The starting design is a nanobody modelled against a DUF1033 domain-containing protein from Bacillales, lying across the target with all its CDR loops and part of its framework.

Target sequence, possibly one domain of the protein: MYMYKIIYMKADYEPWWQFDGWEEYIVSTKQFDTEQQFQMALNHLLAQFRNKYEFEAHKNERFYAFWSEDECEFCEACDDDAQIYHGIIVLTPEAITR

Starting nanobody: QVQLQESGGGSVQAGGSLTLSCAASGYIDNIYRMGWFRQAPGKENEGVAAIDWANNHTTYADSVKGRFTISRDNAKDTVYLRMNSLKPEDTAIYYCASFGLLGRPGEPLEYWGQGTQVTVSS

Structure prediction before any mutation:
């Protein structure tokens, strides 16, 4: 039985980079028993984020990135500000085969 | 359309250094991020380093932090990956990628170079 998951992460890069260590930036993970529950939750989350953030990009219906230009955090390693991305990762039986 | 041309790959012994270059040409106005991915034999493609086109902010995979530096010449459409303290685990084909945005939400315009081989021997 395959699980449907929605992962929300917050990092200074889009979720499709999948840099090793990316799991450290997960804020929440939600699982769903049915495709209907999953789709309703995803649609609701995307609508909320589209209302809240200026920019969106998405890749392969699996990765979503939302951001606003004024949301930055100081990056000590960079000695500069870093753009913050609100990332959504979708896991479904079909998405696993990409 | 954007064309990406990598160069600078090769073979070195462990502890050595290499610098990769990626020259972007064509219609580059929509690029907002460039970076490097790599693929080792039998492994999936993974991000290595990324640079934000607007402010040159950089991001690195944990395994390369402190050893690799991504940079960009402001006067050129070229991104560099300076790789120091190379390890056999860094052996891979390195791909340059660019990500651009259209004026609306959607998949980013992504373009990929042909790849350049980096081989690090013990």
């Amino acid at each position: 039985m395959y699980m449907y998951k929605i992962i929300y992460m917050k990092a200074d890069y889009e979720p499709w980079w999948q840099f090793d260590g990316w799991e450290e930036y997960i804020v929440s993970t939600k699982q769903f028993d049915t495709e209907q529950q999953f789709q309703m939750a995803l649609n609701h989350l995307l609508a909320q984020f589209r209302n809240k953030y200026e920019f969106e990009a998405h890749k392969n219906e699996r990765f979503y990135a939302f951001w606003s230009e004024d949301e930055c955090e100081f990056c000590e390693a960079c000695d500069d500000d870093a753009q913050i991305y609100h990332g959504i990762i979708v896991l479904t039986p079909e998405a696993i085969t990409r | 359309q954007v064309q990406l041309q990598e160069s600078g790959g090769g073979s070195v012994q462990a502890g050595g250094s290499l610098t990769l270059s990626c020259a972007a040409s064509g219609y580059i106005d929509n690029i907002y991020r460039m970076g490097w991915f790599r693929q080792a034999p039998g492994k999936e493609n993974e991000g290595v380093a990324a640079i934000d086109w607007a402010n040159n902010h950089t991001t690195y995979a944990d395994s390369v932090k402190g050893r690799f530096t991504i940079s960009r010449d402001n006067a050129k459409d070229t991104v560099y990956l300076r790789m120091n303290s190379l390890k056999p685990e860094d052996t891979a084909i390195y791909y340059c990628a660019s990500f651009g945005l259209l004026g609306r939400p959607g998949e980013p315009l992504e373009y990929w170079g042909q790849g350049t081989q980096v081989t690090v021997s013990s």

Residues are numbered sequentially along each chain, without an antibody scheme. The binder's Phe37, Ala50 and Phe99 gather around the target's Trp17, while CDR1 meets target Glu14 and CDR3 runs along the target strand from Glu56 to Lys59. All structures and binding effects described here are computed, and none has been measured.

The first step puts leucine in place of Tyr32 in CDR1 and arginine in place of Asp52 in CDR2, and the predicted interaction gains strength over the starting design. Tyr32 hydrogen-bonds to the target's Glu14, which leucine only grazes. Asp52 has no lasting partner, whereas arginine brushes target Gln83 and Tyr85. Farther off, binder Glu44 gains a salt bridge to target Arg62. Replacing an acid with a base may suit this acidic target, but neither swap can be credited alone. Both carry forward in the running best.

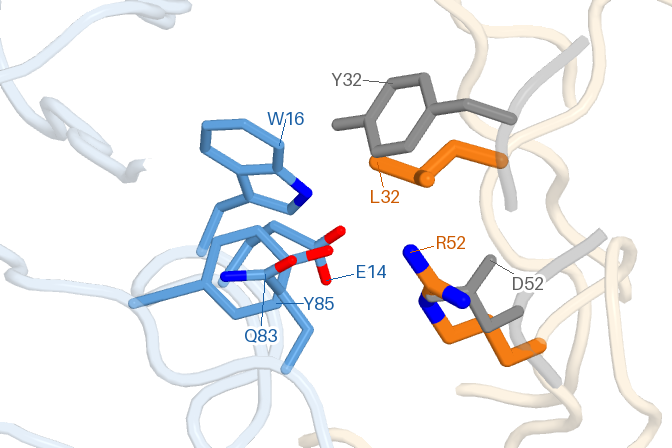
Leucine at 32 and arginine at 52 near target Glu14, Gln83 and Tyr85, with old side chains gray, new ones orange and target residues blue. Here and below, any dashes link polar atoms that lie close in one sampled model; only those that persist from model to model count as bonds in the text.

With isoleucine in place of Phe99 in CDR3, the binder is predicted to underperform the running best by a wide margin. Phenylalanine lies against the target's Trp16, Trp17 and Lys59, and the variant cannot be placed reliably. A branched aliphatic group probably cannot reproduce a flat ring's fit against the tryptophans.

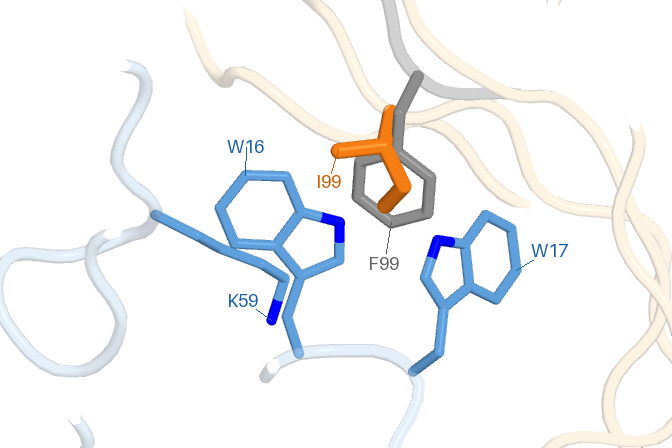
Isoleucine in place of Phe99, with target Trp16, Trp17 and Lys59.

Valine in place of Glu110, also in CDR3, ranks far below the running best in predicted binding. Glutamate rests against the target's Lys59 and forms a salt bridge with it. Valine is short and uncharged, and the loss of that pairing may be why no dependable binding arrangement emerges.

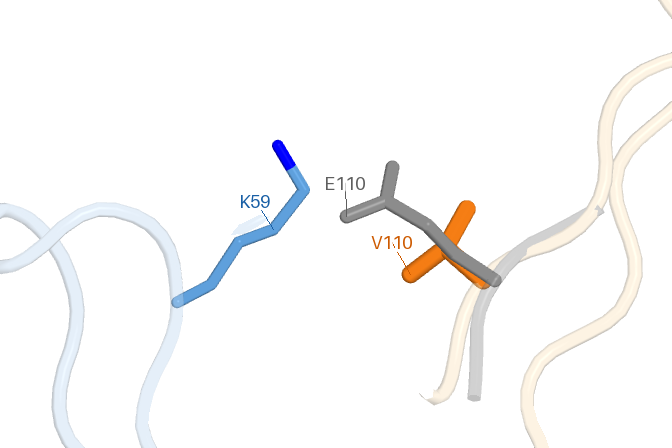
Valine in place of Glu110, overlaid on the earlier pose beside target Lys59.

With methionine in place of Phe99, predicted affinity falls sharply. Methionine still touches the target's Trp16 and Trp17 but loses Lys59, suggesting that a flexible hydrophobic chain is a poor substitute for the ring.

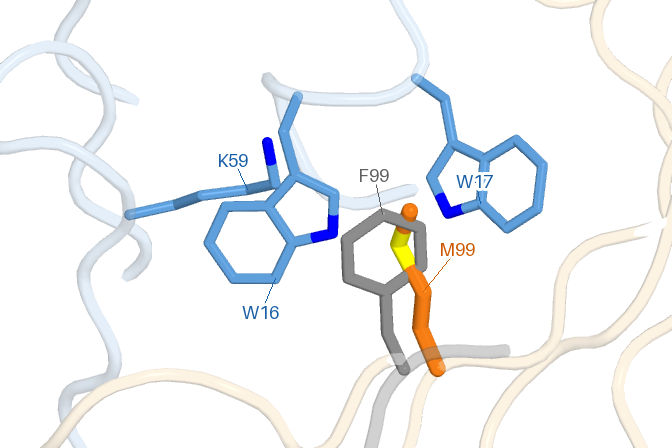
Methionine in place of Phe99, with target Trp16, Trp17 and Lys59.

The variant with tyrosine in place of His57 in CDR2 loses predicted strength against the running best. Histidine contacts the target's Cys78 and hydrogen-bonds to Asp80. Tyrosine bonds to target Asp12 instead and lies against Cys75, Cys78 and Ala82, while the binder's Glu44 loses its salt bridge. The wider contact does not pay, perhaps because the smaller ring suits Asp80 better.

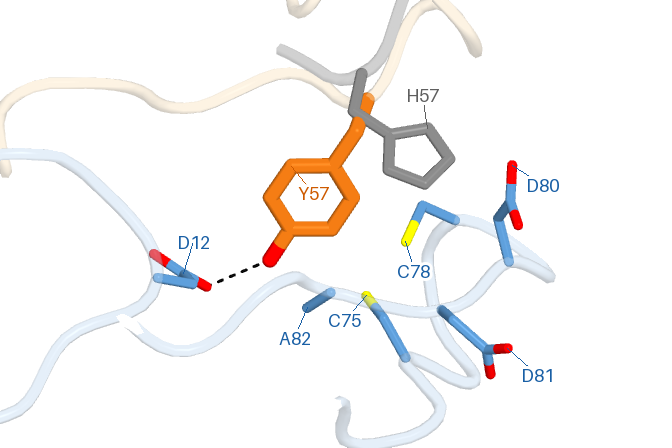
Tyrosine in place of His57, with target Asp12, Cys75, Cys78, Asp80 and Ala82.

A binder carrying tryptophan in place of Arg33 in CDR1 and serine in place of Gly103 in CDR3 is expected to bind far less well than the running best. Arginine forms a salt bridge with the target's Glu14, hydrogen-bonds to the Asp12 backbone and lies along Tyr13 and Trp17, whereas Gly103 has no regular partner. The variant's position is uncertain. Losing arginine is the likelier cause, though the swaps are not separated here.

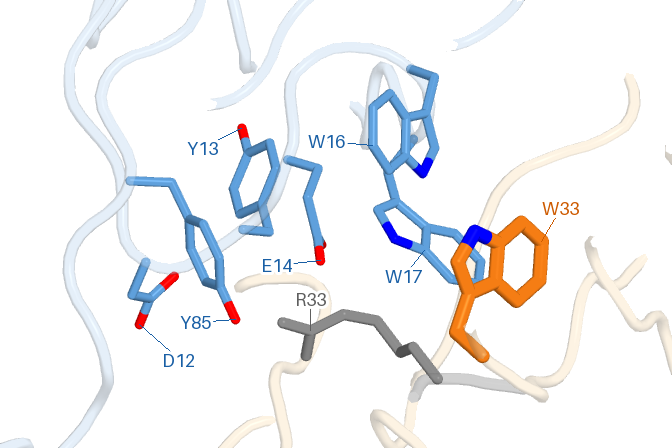
Tryptophan in place of Arg33, with target Asp12, Tyr13, Glu14 and Trp17.

Glycine in place of Arg33 also stands far below the running best in predicted binding. It removes both the charge facing target Glu14 and the long chain lining the neighbouring rings, and the model finds no convincing placement. This lone swap supports the inference that the arginine itself matters.

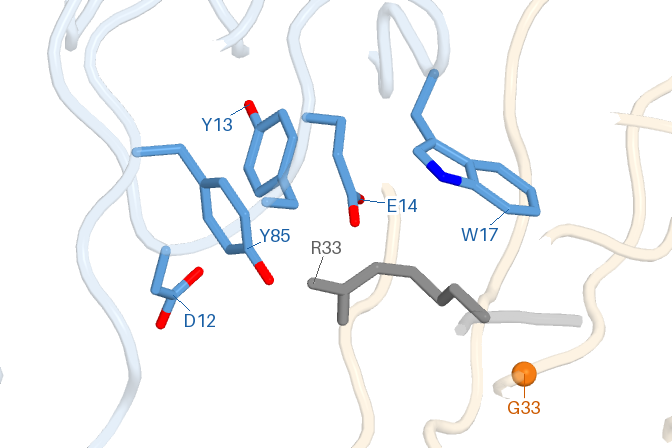
Glycine in place of Arg33, overlaid on the earlier pose near target Asp12, Tyr13, Glu14 and Trp17.

With aspartate in place of Ala97, at the base of CDR3, computed affinity drops steeply. Alanine only skims the target's Trp17, yet the variant has no trustworthy pose. Burying a charge near that ring could be costly, or the swap could disturb the nanobody's own fold.

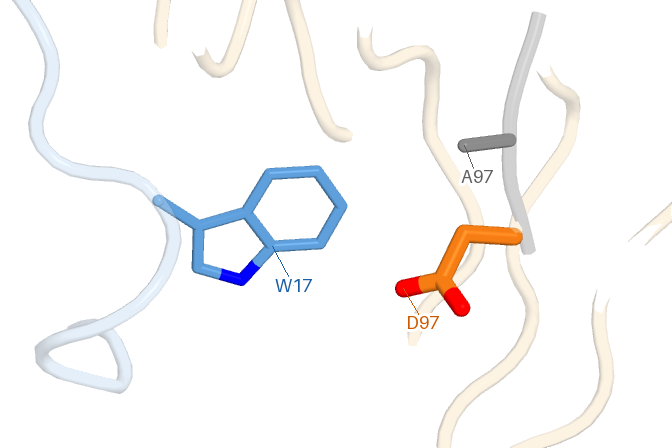
Aspartate in place of Ala97, beside target Trp17.

Arginine in place of Pro105 in CDR3 gives a predicted interaction stronger than that of the running best. Proline simply rests on the target's Glu56. Arginine keeps that contact, adds a salt bridge to it, and hydrogen-bonds to the backbone of target Arg50 and Tyr53, apparently outweighing the nearby positive charge of Arg50. Elsewhere, binder Leu32 meets target Trp67 and binder Arg52 engages target Gln83 and Tyr85, although the Glu44 salt bridge goes. This swap joins the running best.

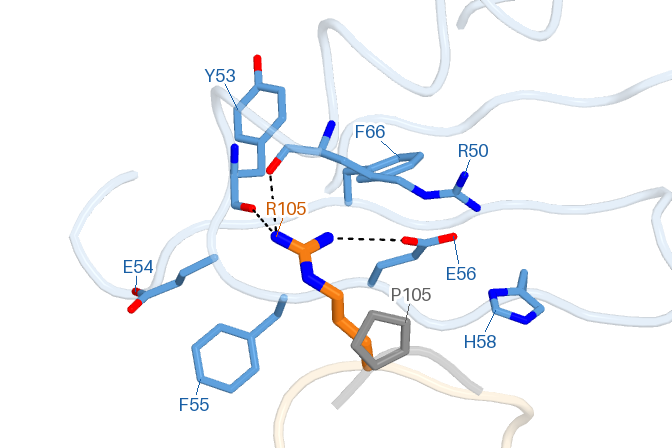
Arginine in place of Pro105, with target Arg50, Tyr53 and Glu56.

With aspartate in place of Phe99 and tyrosine in place of Arg104, both in CDR3, the binder is predicted to underperform the running best severely. Aspartate trades the ring's hydrophobic contacts for a hydrogen bond to target Trp16 and a salt bridge to Lys59. Tyrosine keeps arginine's contacts with target Phe55 and the Glu56 backbone but loses its salt bridge to Glu54. Either loss could account for the result.

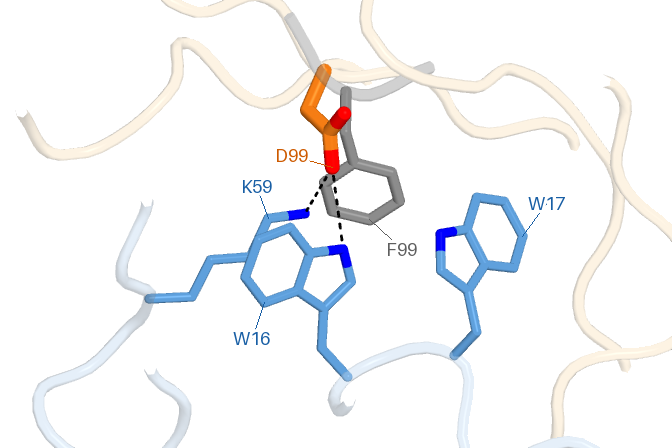
Aspartate in place of Phe99, with target Trp16, Trp17 and Lys59.

Tyrosine in place of Phe99, together with isoleucine in place of Gly106 in CDR3, ranks far behind the running best in modelled binding. Tyrosine retains phenylalanine's partners. Glycine, however, makes backbone hydrogen bonds to the target's Glu56 and His58, and isoleucine hardly reaches that strand. Its branched side chain may prevent the close approach, though a cost from tyrosine's hydroxyl cannot be excluded.

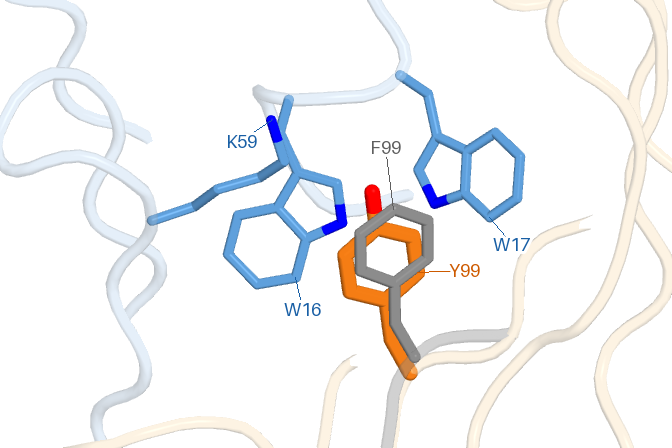
Tyrosine in place of Phe99, with target Trp16, Trp17 and Lys59.

With glutamine in place of Gly106, predicted affinity falls. The backbone bonds to target Glu56 and His58 survive, but binder Leu32 leaves target Trp67 and binder Arg52 leaves target Gln83. The local contacts do not explain the loss; a side chain here may shift how the whole nanobody sits.

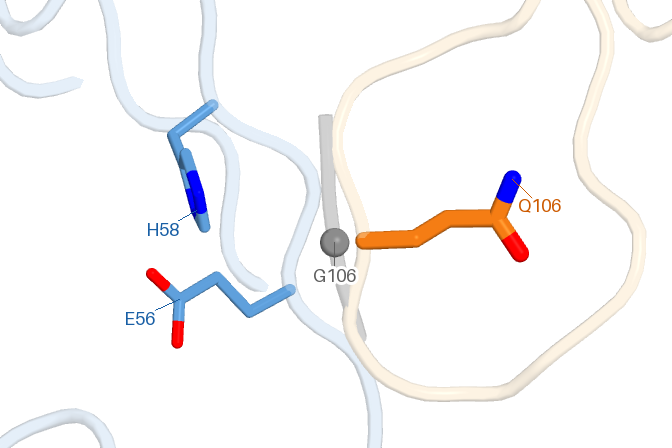
Glutamine in place of Gly106, with target Glu56 and His58.

The variant with leucine in place of Phe99 and lysine in place of Gly106 loses much predicted strength against the running best. It removes both the ring beside the target's tryptophans and the glycine against its strand, and its placement is unreliable. Each position has already proved sensitive on its own, so either swap may be responsible.

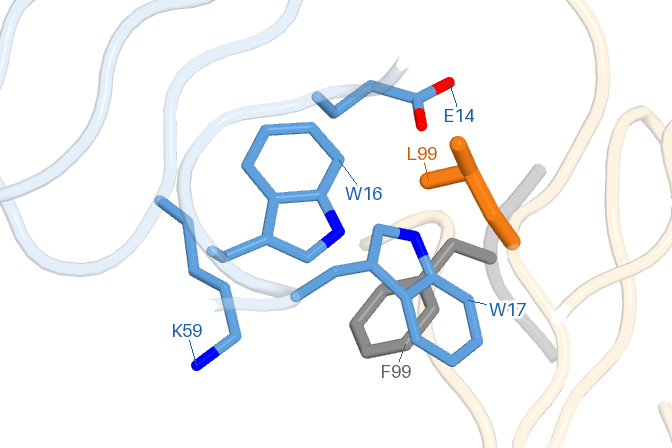
Leucine in place of Phe99, overlaid on the earlier pose near target Trp16, Trp17 and Lys59.

Carrying phenylalanine in place of Arg104 and tyrosine in place of Arg105, the binder is expected to fall far short of the running best. The arginines form salt bridges with the target's Glu54 and Glu56. Phenylalanine finds no stable partner, tyrosine just brushes target His58, and binder Gly106 loses its bond to target Glu56. Uncharged rings seem ill suited to this acidic stretch, at least in combination.

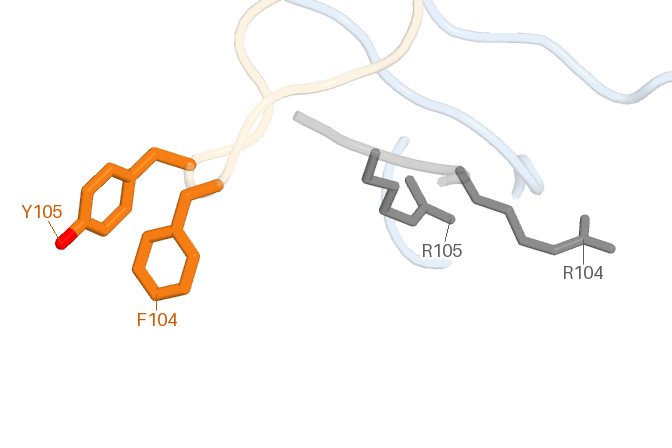
Phenylalanine in place of Arg104 and tyrosine in place of Arg105, with the old binder overlaid on the new pose.

Glutamine in place of Pro108 in CDR3 roughly matches the running best in predicted binding. Like proline it touches the target's Trp16 and Lys59, and it adds a backbone hydrogen bond to His58, plausibly through the amide hydrogen that proline lacks. Binder Glu107 also gains contacts with target His58, Lys59 and Asn60. These additions bring no clear benefit, and the swap is not kept.

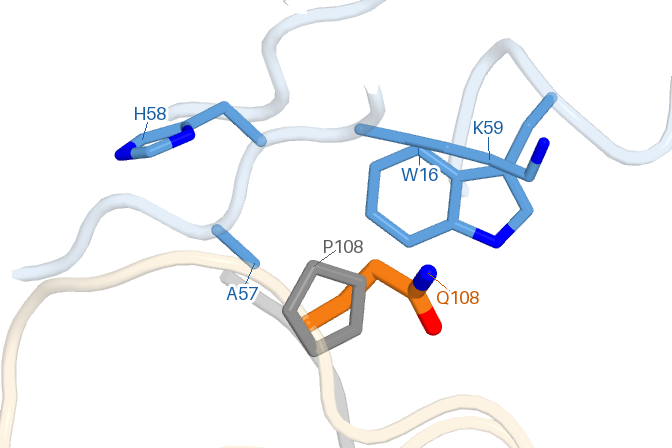
Glutamine in place of Pro108, with target Trp16, His58 and Lys59.

With alanine in place of Leu32, predicted affinity holds about steady. Leucine's contact with target Trp67 disappears, as do those of binder Arg52 with target Gln83 and Tyr85, suggesting that this patch contributes little. The running best retains leucine.

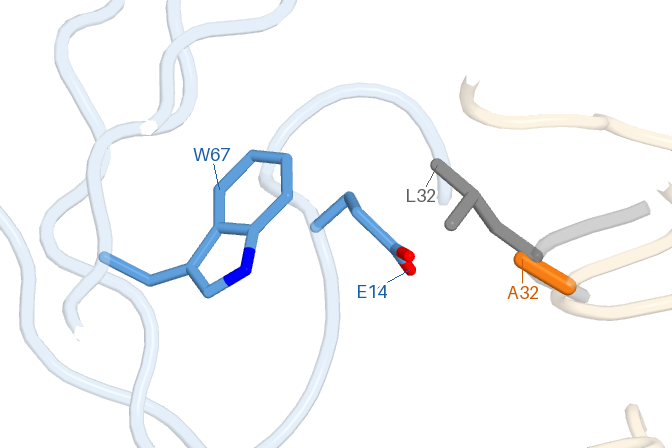
Alanine in place of Leu32, with target Glu14 and Trp67.

Valine in place of Ala50 in CDR2 leaves the predicted interaction far weaker than that of the running best. Both residues touch the target's Trp17 and Phe19, but the surroundings rearrange: binder Arg33 leaves target Tyr13 and bonds to Tyr85, which binder Arg52 releases. The extra bulk probably crowds a site that alanine already fills.

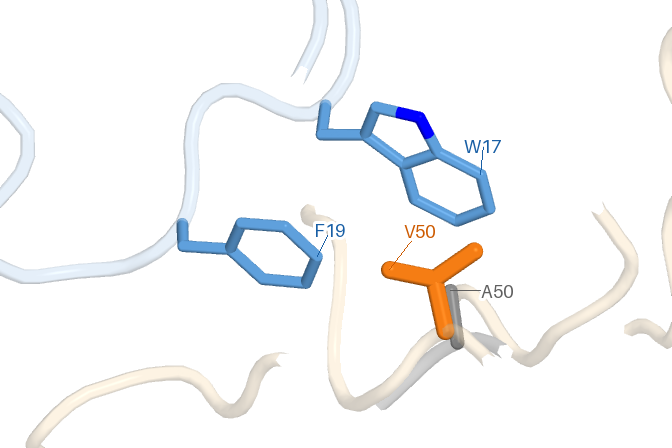
Valine in place of Ala50, with target Trp17 and Phe19.

With isoleucine in place of Pro108, the binder is predicted to outperform the running best. Isoleucine keeps the contacts with target Trp16 and Lys59, bonds to the His58 backbone and also lies against that histidine, while binder Glu107 engages target His58 and Asn60. Glutamine makes the same backbone bond without a gain, so the hydrophobic fit is the likelier advantage. The swap is kept.

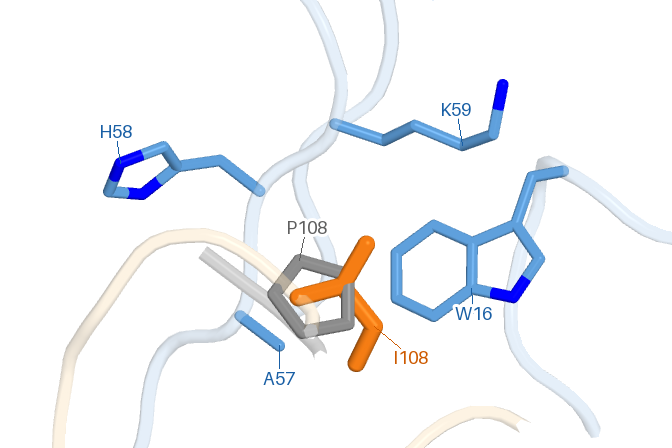
Isoleucine in place of Pro108, with target Trp16, His58 and Lys59.

The best design overall therefore carries Leu32, Arg52, Arg105 and Ile108. Its predicted binding is far better than that of the start, and its interface is modelled with confidence.

Final nanobody: QVQLQESGGGSVQAGGSLTLSCAASGYIDNILRMGWFRQAPGKENEGVAAIRWANNHTTYADSVKGRFTISRDNAKDTVYLRMNSLKPEDTAIYYCASFGLLGRRGEILEYWGQGTQVTVSS

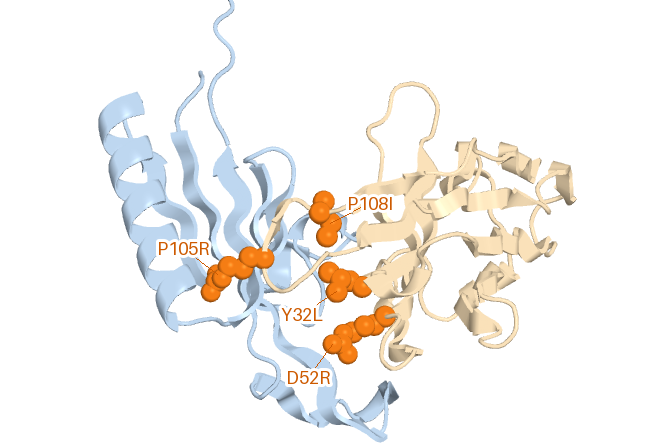
The final complex, with the target pale blue, the binder pale orange and the side chains that differ from the start as orange spheres.

Against this target, the predictions favor a close hydrophobic fit around its Trp16 and Trp17, supplied by the binder's phenylalanine at 99, isoleucine at 108 and small alanines at 50 and 97. Around that centre they favor complementary charges: binder Arg33 for target Glu14, Arg105 for Glu56, Glu110 for Lys59 and probably Arg104 for Glu54. Glycine is preferred at binder position 106, where CDR3 pairs with the target's strand, and histidine over tyrosine at 57, while position 32 accepts leucine or alanine. They disfavor aliphatic replacements for the ring at 99, added bulk at 50 or 106, an acid at 97 and removal of those charged partners, and they do not reward extra contacts for their own sake.